# Designing a minibinder against a thermonuclease family protein

The target is a thermonuclease family protein from Sphingomonadales, or possibly one domain of it: MKTILAAVILSGLAALSIPPQPAQARQARFTLCTQGGGENCVVDGDTIWLQGEKIRIADIDTPETHPARCAQEALLGEKATLRLRDLLNQGRFSVQPIKRDRDRYGRKLRILERDGQSLGLILVREGLARPYQGGRRAPWCV

The starting binder has 78 residues: DEELLKEVMMLIRATLRWIAYYYQGKMDKETIKEMAELVKQYIKKLKEHAKKNPDPKAKALVEALEELLAHLEKILAQ

The site runs from a target loop, T65 to C70, into a helical stretch that offers the nonpolar A71, A74, L75 and L82, the polar Q72, and the charged E78, K79, R83 and D86. Target L32 lies alongside. The binder faces this surface mainly with its first two helices.

All structures and outcomes here are computed, not measured, and real binding may differ. Each round starts from the parent sequence, the best design so far, and its replacements are kept only if they improve on it.

## 1. Y21R

Binder Y21, in helix 1, rests against target H66 and P67. Is the Y21R variant predicted to be a stronger or weaker binder than the parent sequence?

Result: Weaker. The variant cannot be placed reliably on the target. A flat ring probably suits the histidine and proline better than a flexible, charged chain does.

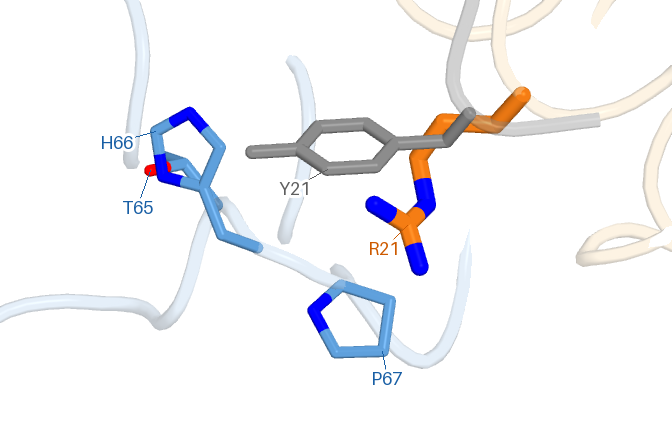
Y21R, with the old side chain in gray, the new one in orange, and target T65, H66 and P67 in blue. Throughout, dashed lines are the polar contacts of just the one model drawn; a bond that most other predictions lack is treated as absent in the text.

## 2. M10K and Y42Q

Binder M10, in helix 1, touches target K79 and L82, while Y42, in helix 2, touches target L75. Do M10K and Y42Q reduce the predicted affinity?

Result: Yes, sharply, and no dependable binding arrangement emerges. Lysine may be repelled by target K79, and glutamine may cover L75 poorly, but the two effects cannot be separated.

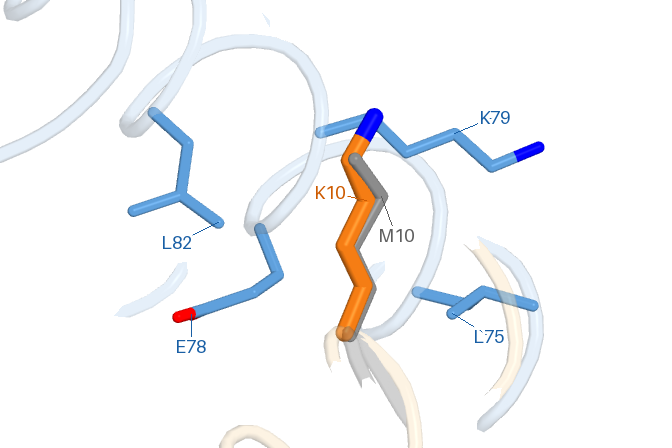
M10K, overlaid on the parent's pose, near target L75, E78, K79 and L82.

## 3. M10A

This replacement trims binder M10, which lies against target K79 and L82, to alanine. Is M10A expected to improve, impair or maintain binding?

Result: It likely improves binding, and is kept. A10 sits against target E78 and K79. Binder E34 gains a hydrogen bond to the target's A71 backbone and binder L38 reaches target L75, though binder M27 eases off target P67. The smaller side chain may let the helices settle closer.

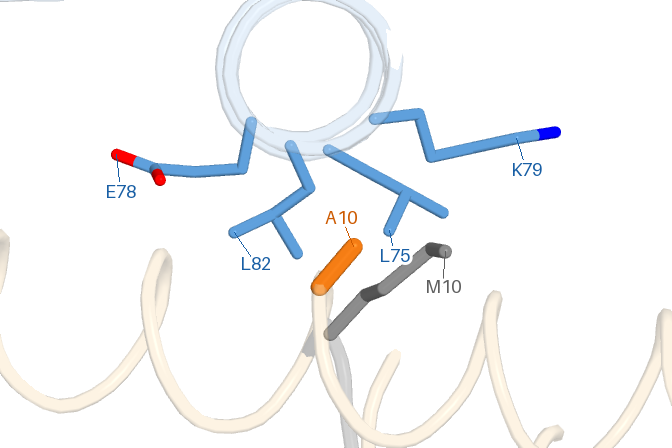
M10A beside target L75, E78, K79 and L82.

## 4. A14G and L38Y

Binder A14, in helix 1, meets target A74, and L38, in helix 2, meets target A71 and L75. Would A14G with L38Y hurt the binder's modelled grip?

Result: Yes, it would weaken. Y38 keeps the leucine's partners, but G14 only grazes target E78. Binder R13 loses target L82, and binder E34 loses its hydrogen bond. Glycine may loosen the helix, or the bulky tyrosine may push the binder outward.

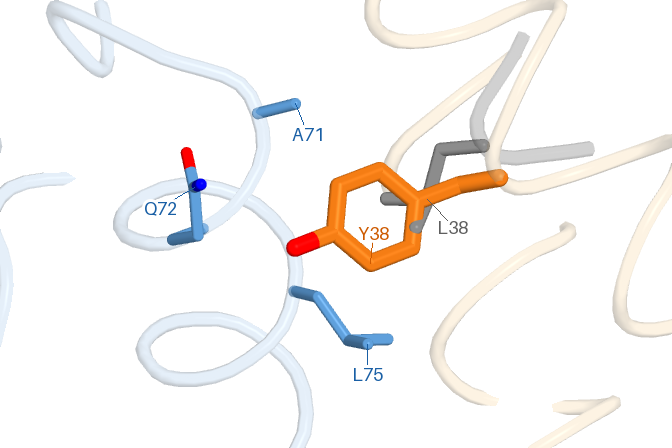
L38Y beside target A71, Q72 and L75.

## 5. R13L and E34W

Binder R13, in helix 1, touches target L32 and L82 and forms a salt bridge with E78. Binder E34, in helix 2, lies against target C70 and A71, hydrogen bonding to the latter's backbone. Where is the R13L, E34W variant predicted to land relative to the parent sequence?

Result: Far below it, with no trustworthy placement. Lost polar contacts or crowding by tryptophan could be responsible.

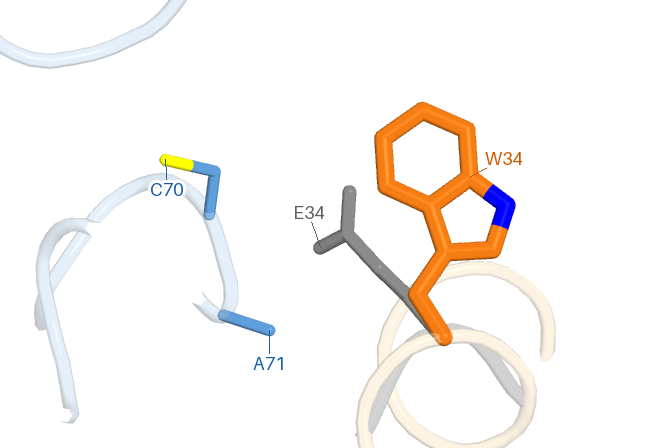
E34W, overlaid on the parent's pose, near target C70 and A71.

## 6. L38K and Y42F

Binder L38 touches target A71 and shares target L75 with binder Y42. Is it true that L38K and Y42F would leave predicted binding unaffected?

Result: No, it would drop. F42 still covers target L75, while K38 trades its nonpolar contacts for a hydrogen bond to target Q72. That trade seems the likelier cost, although neither replacement is tested alone.

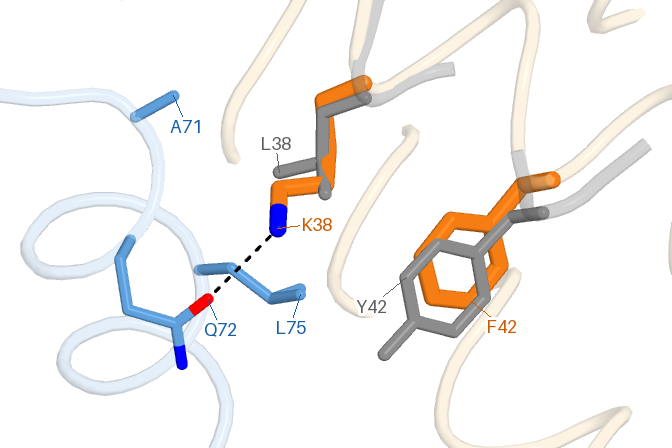
L38K and Y42F beside target A71, Q72 and L75.

## 7. K6F

Binder K6, early in helix 1, makes no lasting contact with the target. Is the K6F variant a stronger or weaker binder than the parent sequence in the prediction?

Result: Stronger, so K6F carries forward. The ring lies against target K79, L82 and R83. Lysine and arginine have long hydrocarbon stems, which probably join the leucine in forming a nonpolar patch.

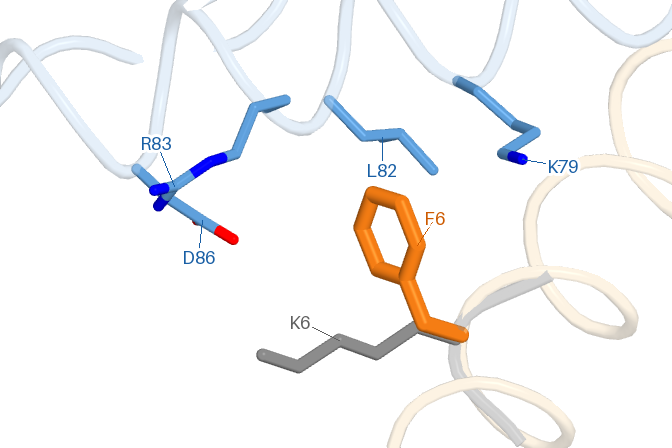
K6F beside target K79, L82, R83 and D86.

## 8. F6E

Glutamate takes the place of binder F6, which touches target K79, L82 and R83. Does F6E reduce the computed affinity?

Result: Yes, it reduces it. E6 finds no stable partner despite the positive charges nearby. This patch appears to reward nonpolar cover more than a complementary charge.

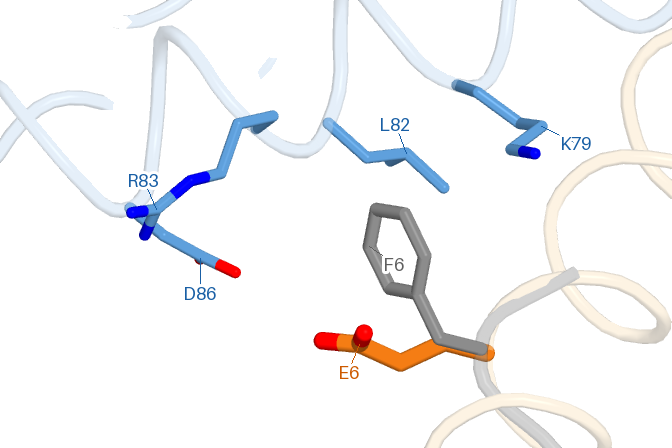
F6E beside target K79, L82, R83 and D86.

## 9. F6Y

Tyrosine adds a hydroxyl to binder F6, the ring resting on target K79, L82 and R83. Should F6Y improve, impair or maintain predicted binding?

Result: It likely impairs it. Y6 touches target L82 and hydrogen bonds to D86 and the L82 and R83 backbones, while binder R13 picks up target L32. However, the ring no longer nestles against K79 and R83. The new bonds may not repay that loss and the cost of stripping water from the hydroxyl.

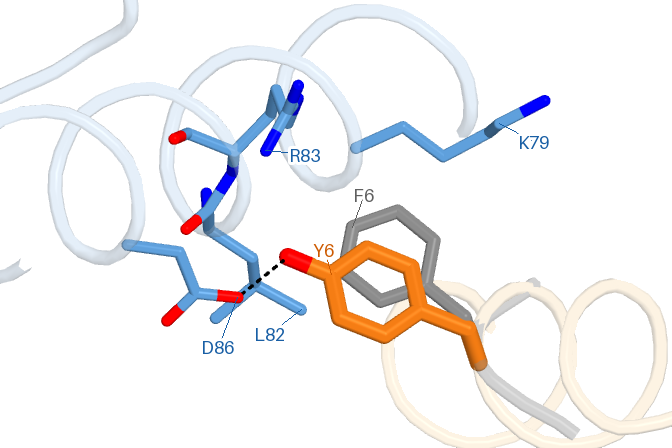
F6Y beside target K79, L82, R83 and D86.

## 10. L11K and R13H

In helix 1, binder L11 touches target L75, and binder R13 touches target L82 and pairs with E78. Would L11K with R13H hurt the binder's predicted hold?

Result: Yes, badly, and the variant has no reliable docked position. Placing a charge against target L75 is a plausible cause, though the shorter reach of histidine may contribute.

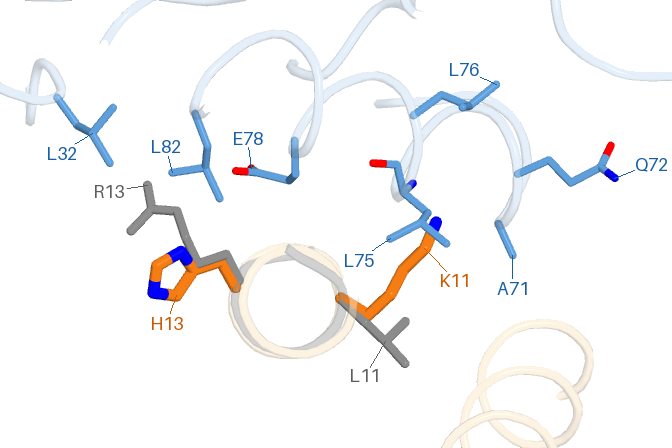
L11K and R13H, overlaid on the parent's pose, near target residues including L32, L75, E78 and L82.

## 11. R17K and M27L

Binder R17, in helix 1, hydrogen bonds to target H66 and forms a salt bridge with E78. Binder M27, in a loop, only brushes target P67 and A68. Where does the prediction put R17K with M27L relative to the parent sequence?

Result: Above it, and both are kept. K17 gives up the H66 bond but lies along target E78 and retains the salt bridge, while L27 settles onto target P67. Either closer fit could explain the gain.

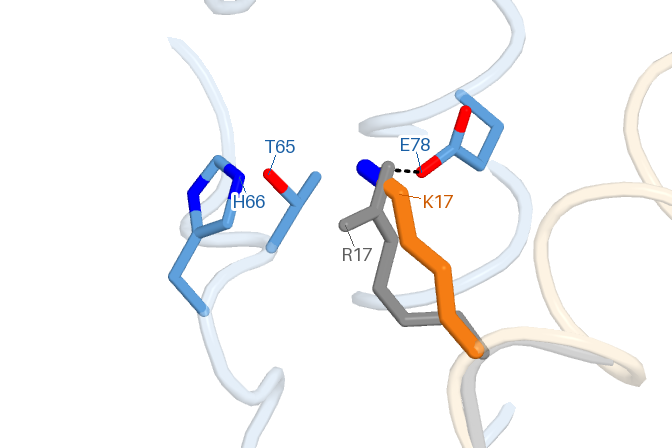
R17K beside target T65, H66 and E78.

## 12. I12V

Binder I12, in helix 1, has no consistent target contact. Is it true that I12V would leave modelled binding unaffected?

Result: Yes, essentially, so I12 stays. Valine also keeps clear of the target, which probably explains why losing a methyl group matters little.

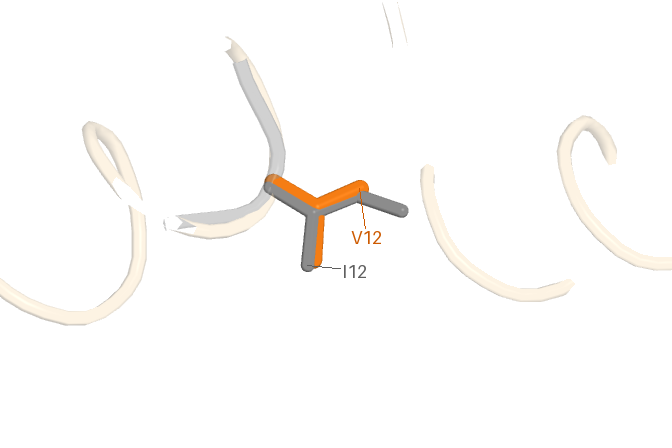
I12V, with no target residue near enough to be drawn.

## 13. E3Y and R13E

Binder E3, near the start of helix 1, skims target K79. Binder R13 touches target L32 and L82 and pairs with E78. Do E3Y and R13E make a stronger or weaker predicted binder?

Result: Neither. It is about on par, and the parent sequence stands. Y3 hydrogen bonds to target K79, while E13 sits against the like-charged target E78. A gain may offset a loss, or the salt bridge at position 13 may matter less than it appears to.

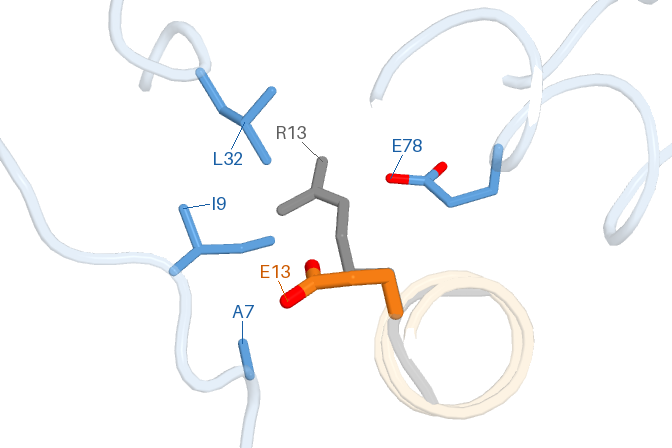
R13E, with the parent overlaid on the new pose, near target A7, I9, L32 and E78.

## 14. F6I and E7L

Binder F6 covers target K79, L82 and R83, and its neighbor E7 forms a salt bridge with K79. Do F6I and E7L reduce the expected affinity?

Result: Yes, greatly. I6 scarcely reaches target L82, which binder R13 also loses. L7 touches target L75 and K79 but cannot form a salt bridge. The missing ring and the missing charge pair may both contribute.

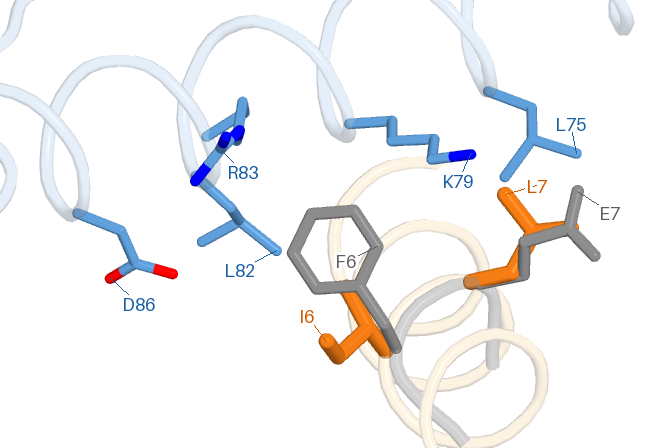
F6I and E7L beside target L75, K79, L82, R83 and D86.

## 15. D28T and E34G

Binder D28, in the loop, has no lasting target contact. Binder E34 touches target C70 and A71 and bonds to the A71 backbone. Are D28T and E34G expected to improve, impair or maintain binding?

Result: They likely improve it, and both join the parent sequence. T28 finds no regular partner and G34 only grazes target A71, so the contacts do not explain the gain.

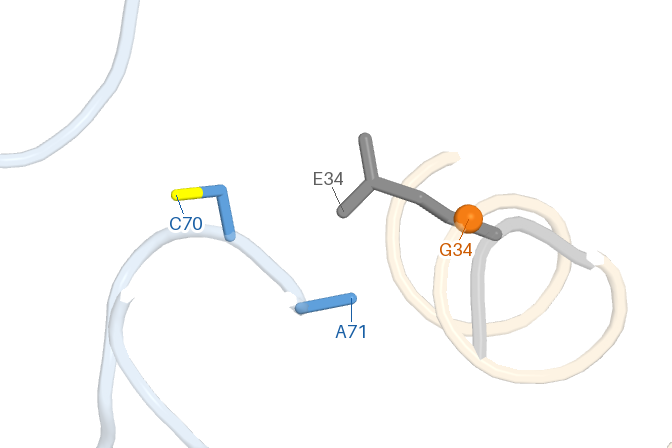
E34G beside target C70 and A71.

## 16. R13K and L38E

Binder R13 touches target L82 and pairs with E78, while binder L38 covers target A71 and L75. Would R13K with L38E hurt the computed grip?

Result: Yes, severely. K13 touches target L32, E78 and L82 without a salt bridge. E38 hardly meets target A71 and L75, and binder M35 loses A71. New contacts from binder A14 to target E78 and binder W18 to target R69 do not compensate. A charge facing the nonpolar patch is a reasonable suspect, though it is not isolated.

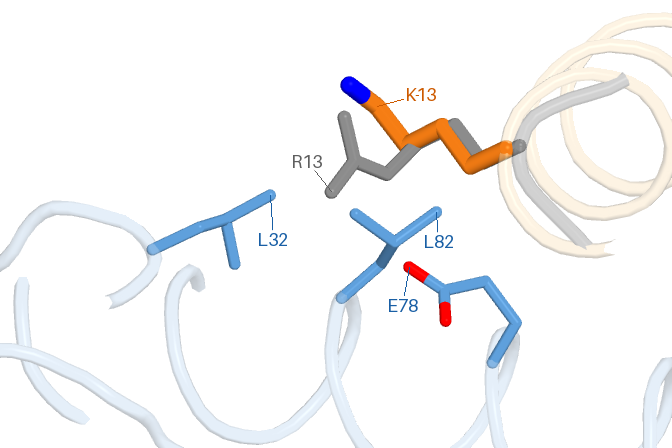
R13K beside target L32, E78 and L82.

## 17. W18F and T31H

Binder W18, in helix 1, lies against target A68, C70, A71 and A74. Binder T31, in helix 2, just reaches target R69. Where is W18F with T31H predicted to land relative to the parent sequence?

Result: Above it, and both carry forward. F18 keeps the same partners, and H31 hydrogen bonds to the target's R69 backbone. Binder R13 and K17 close in on target L32 and E78, respectively. The new bond, the smaller ring or both may help.

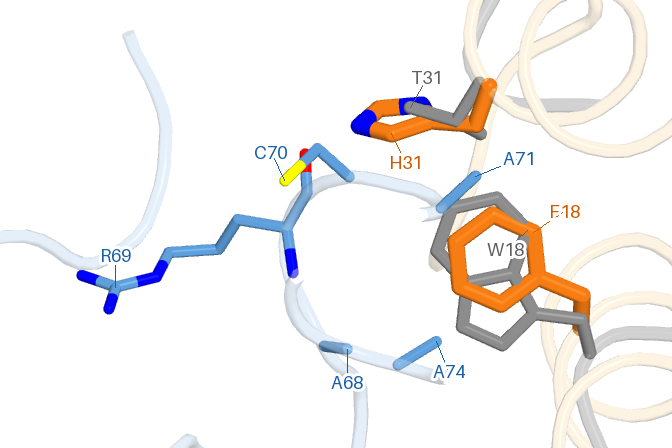
W18F and T31H beside target A68, R69, C70, A71 and A74.

## 18. A14V and H31D

Binder A14 touches target A74, and binder H31 bonds to the target's R69 backbone. Is it true that A14V and H31D would leave predicted binding unaffected?

Result: No, it would fall steeply. V14 touches target A74 and E78, while D31 only skims R69. Binder F6, A10 and R13 lose target R83, K79 and L32, respectively. Valine may wedge helix 1 away, and the lost hydrogen bond may add to the cost.

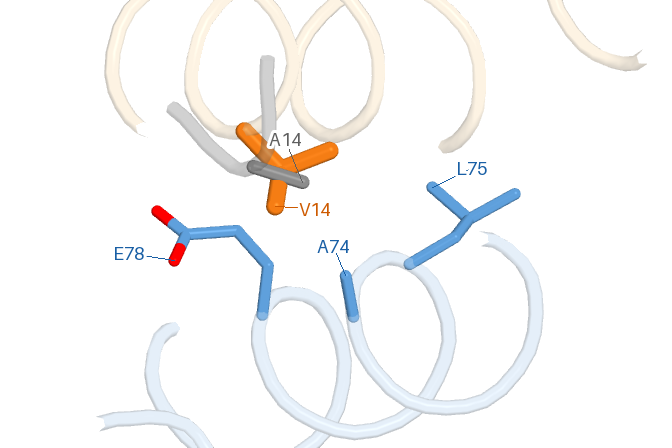
A14V beside target A74, L75 and E78.

## Which design comes out best?

The design from round 17 is predicted to bind far better than the start, and its modelled interface is confident. It carries K6F, M10A, R17K, W18F, M27L, D28T, T31H and E34G.

Its sequence is: DEELLFEVMALIRATLKFIAYYYQGKLTKEHIKGMAELVKQYIKKLKEHAKKNPDPKAKALVEALEELLAHLEKILAQ

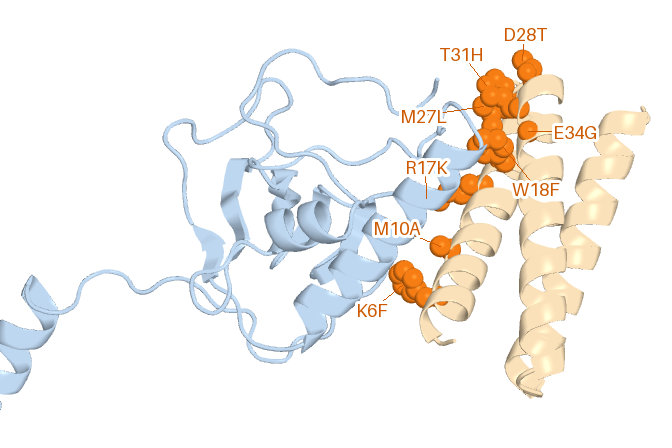
The final complex, with the target in pale blue, the binder in pale orange, and side chains that differ from the start as orange spheres.

## What does this target want from a binder?

The clearest evidence comes from single replacements in helix 1. The predictions favor phenylalanine at binder position 6, against target K79, L82 and R83, over lysine, glutamate or tyrosine. They prefer alanine to methionine at 10, and tyrosine to arginine at 21, beside target H66 and P67.

The rest comes from paired replacements and is less certain. The favored design covers target A71, A74 and L75 with the binder's L11, A14, F18, M35, L38 and Y42, and target P67 with binder L27. Around this largely nonpolar core, binder E7 pairs with target K79, binder R13 and K17 pair with target E78, and binder H31 bonds to the target's R69 backbone.

The predictions suggest avoiding charges at binder positions 10, 11 and 38, a bulky residue at 34, and glycine or valine in place of alanine at 14. Overall, they favor a close nonpolar fit, and extra hydrogen bonds do not appear to make up for losing it.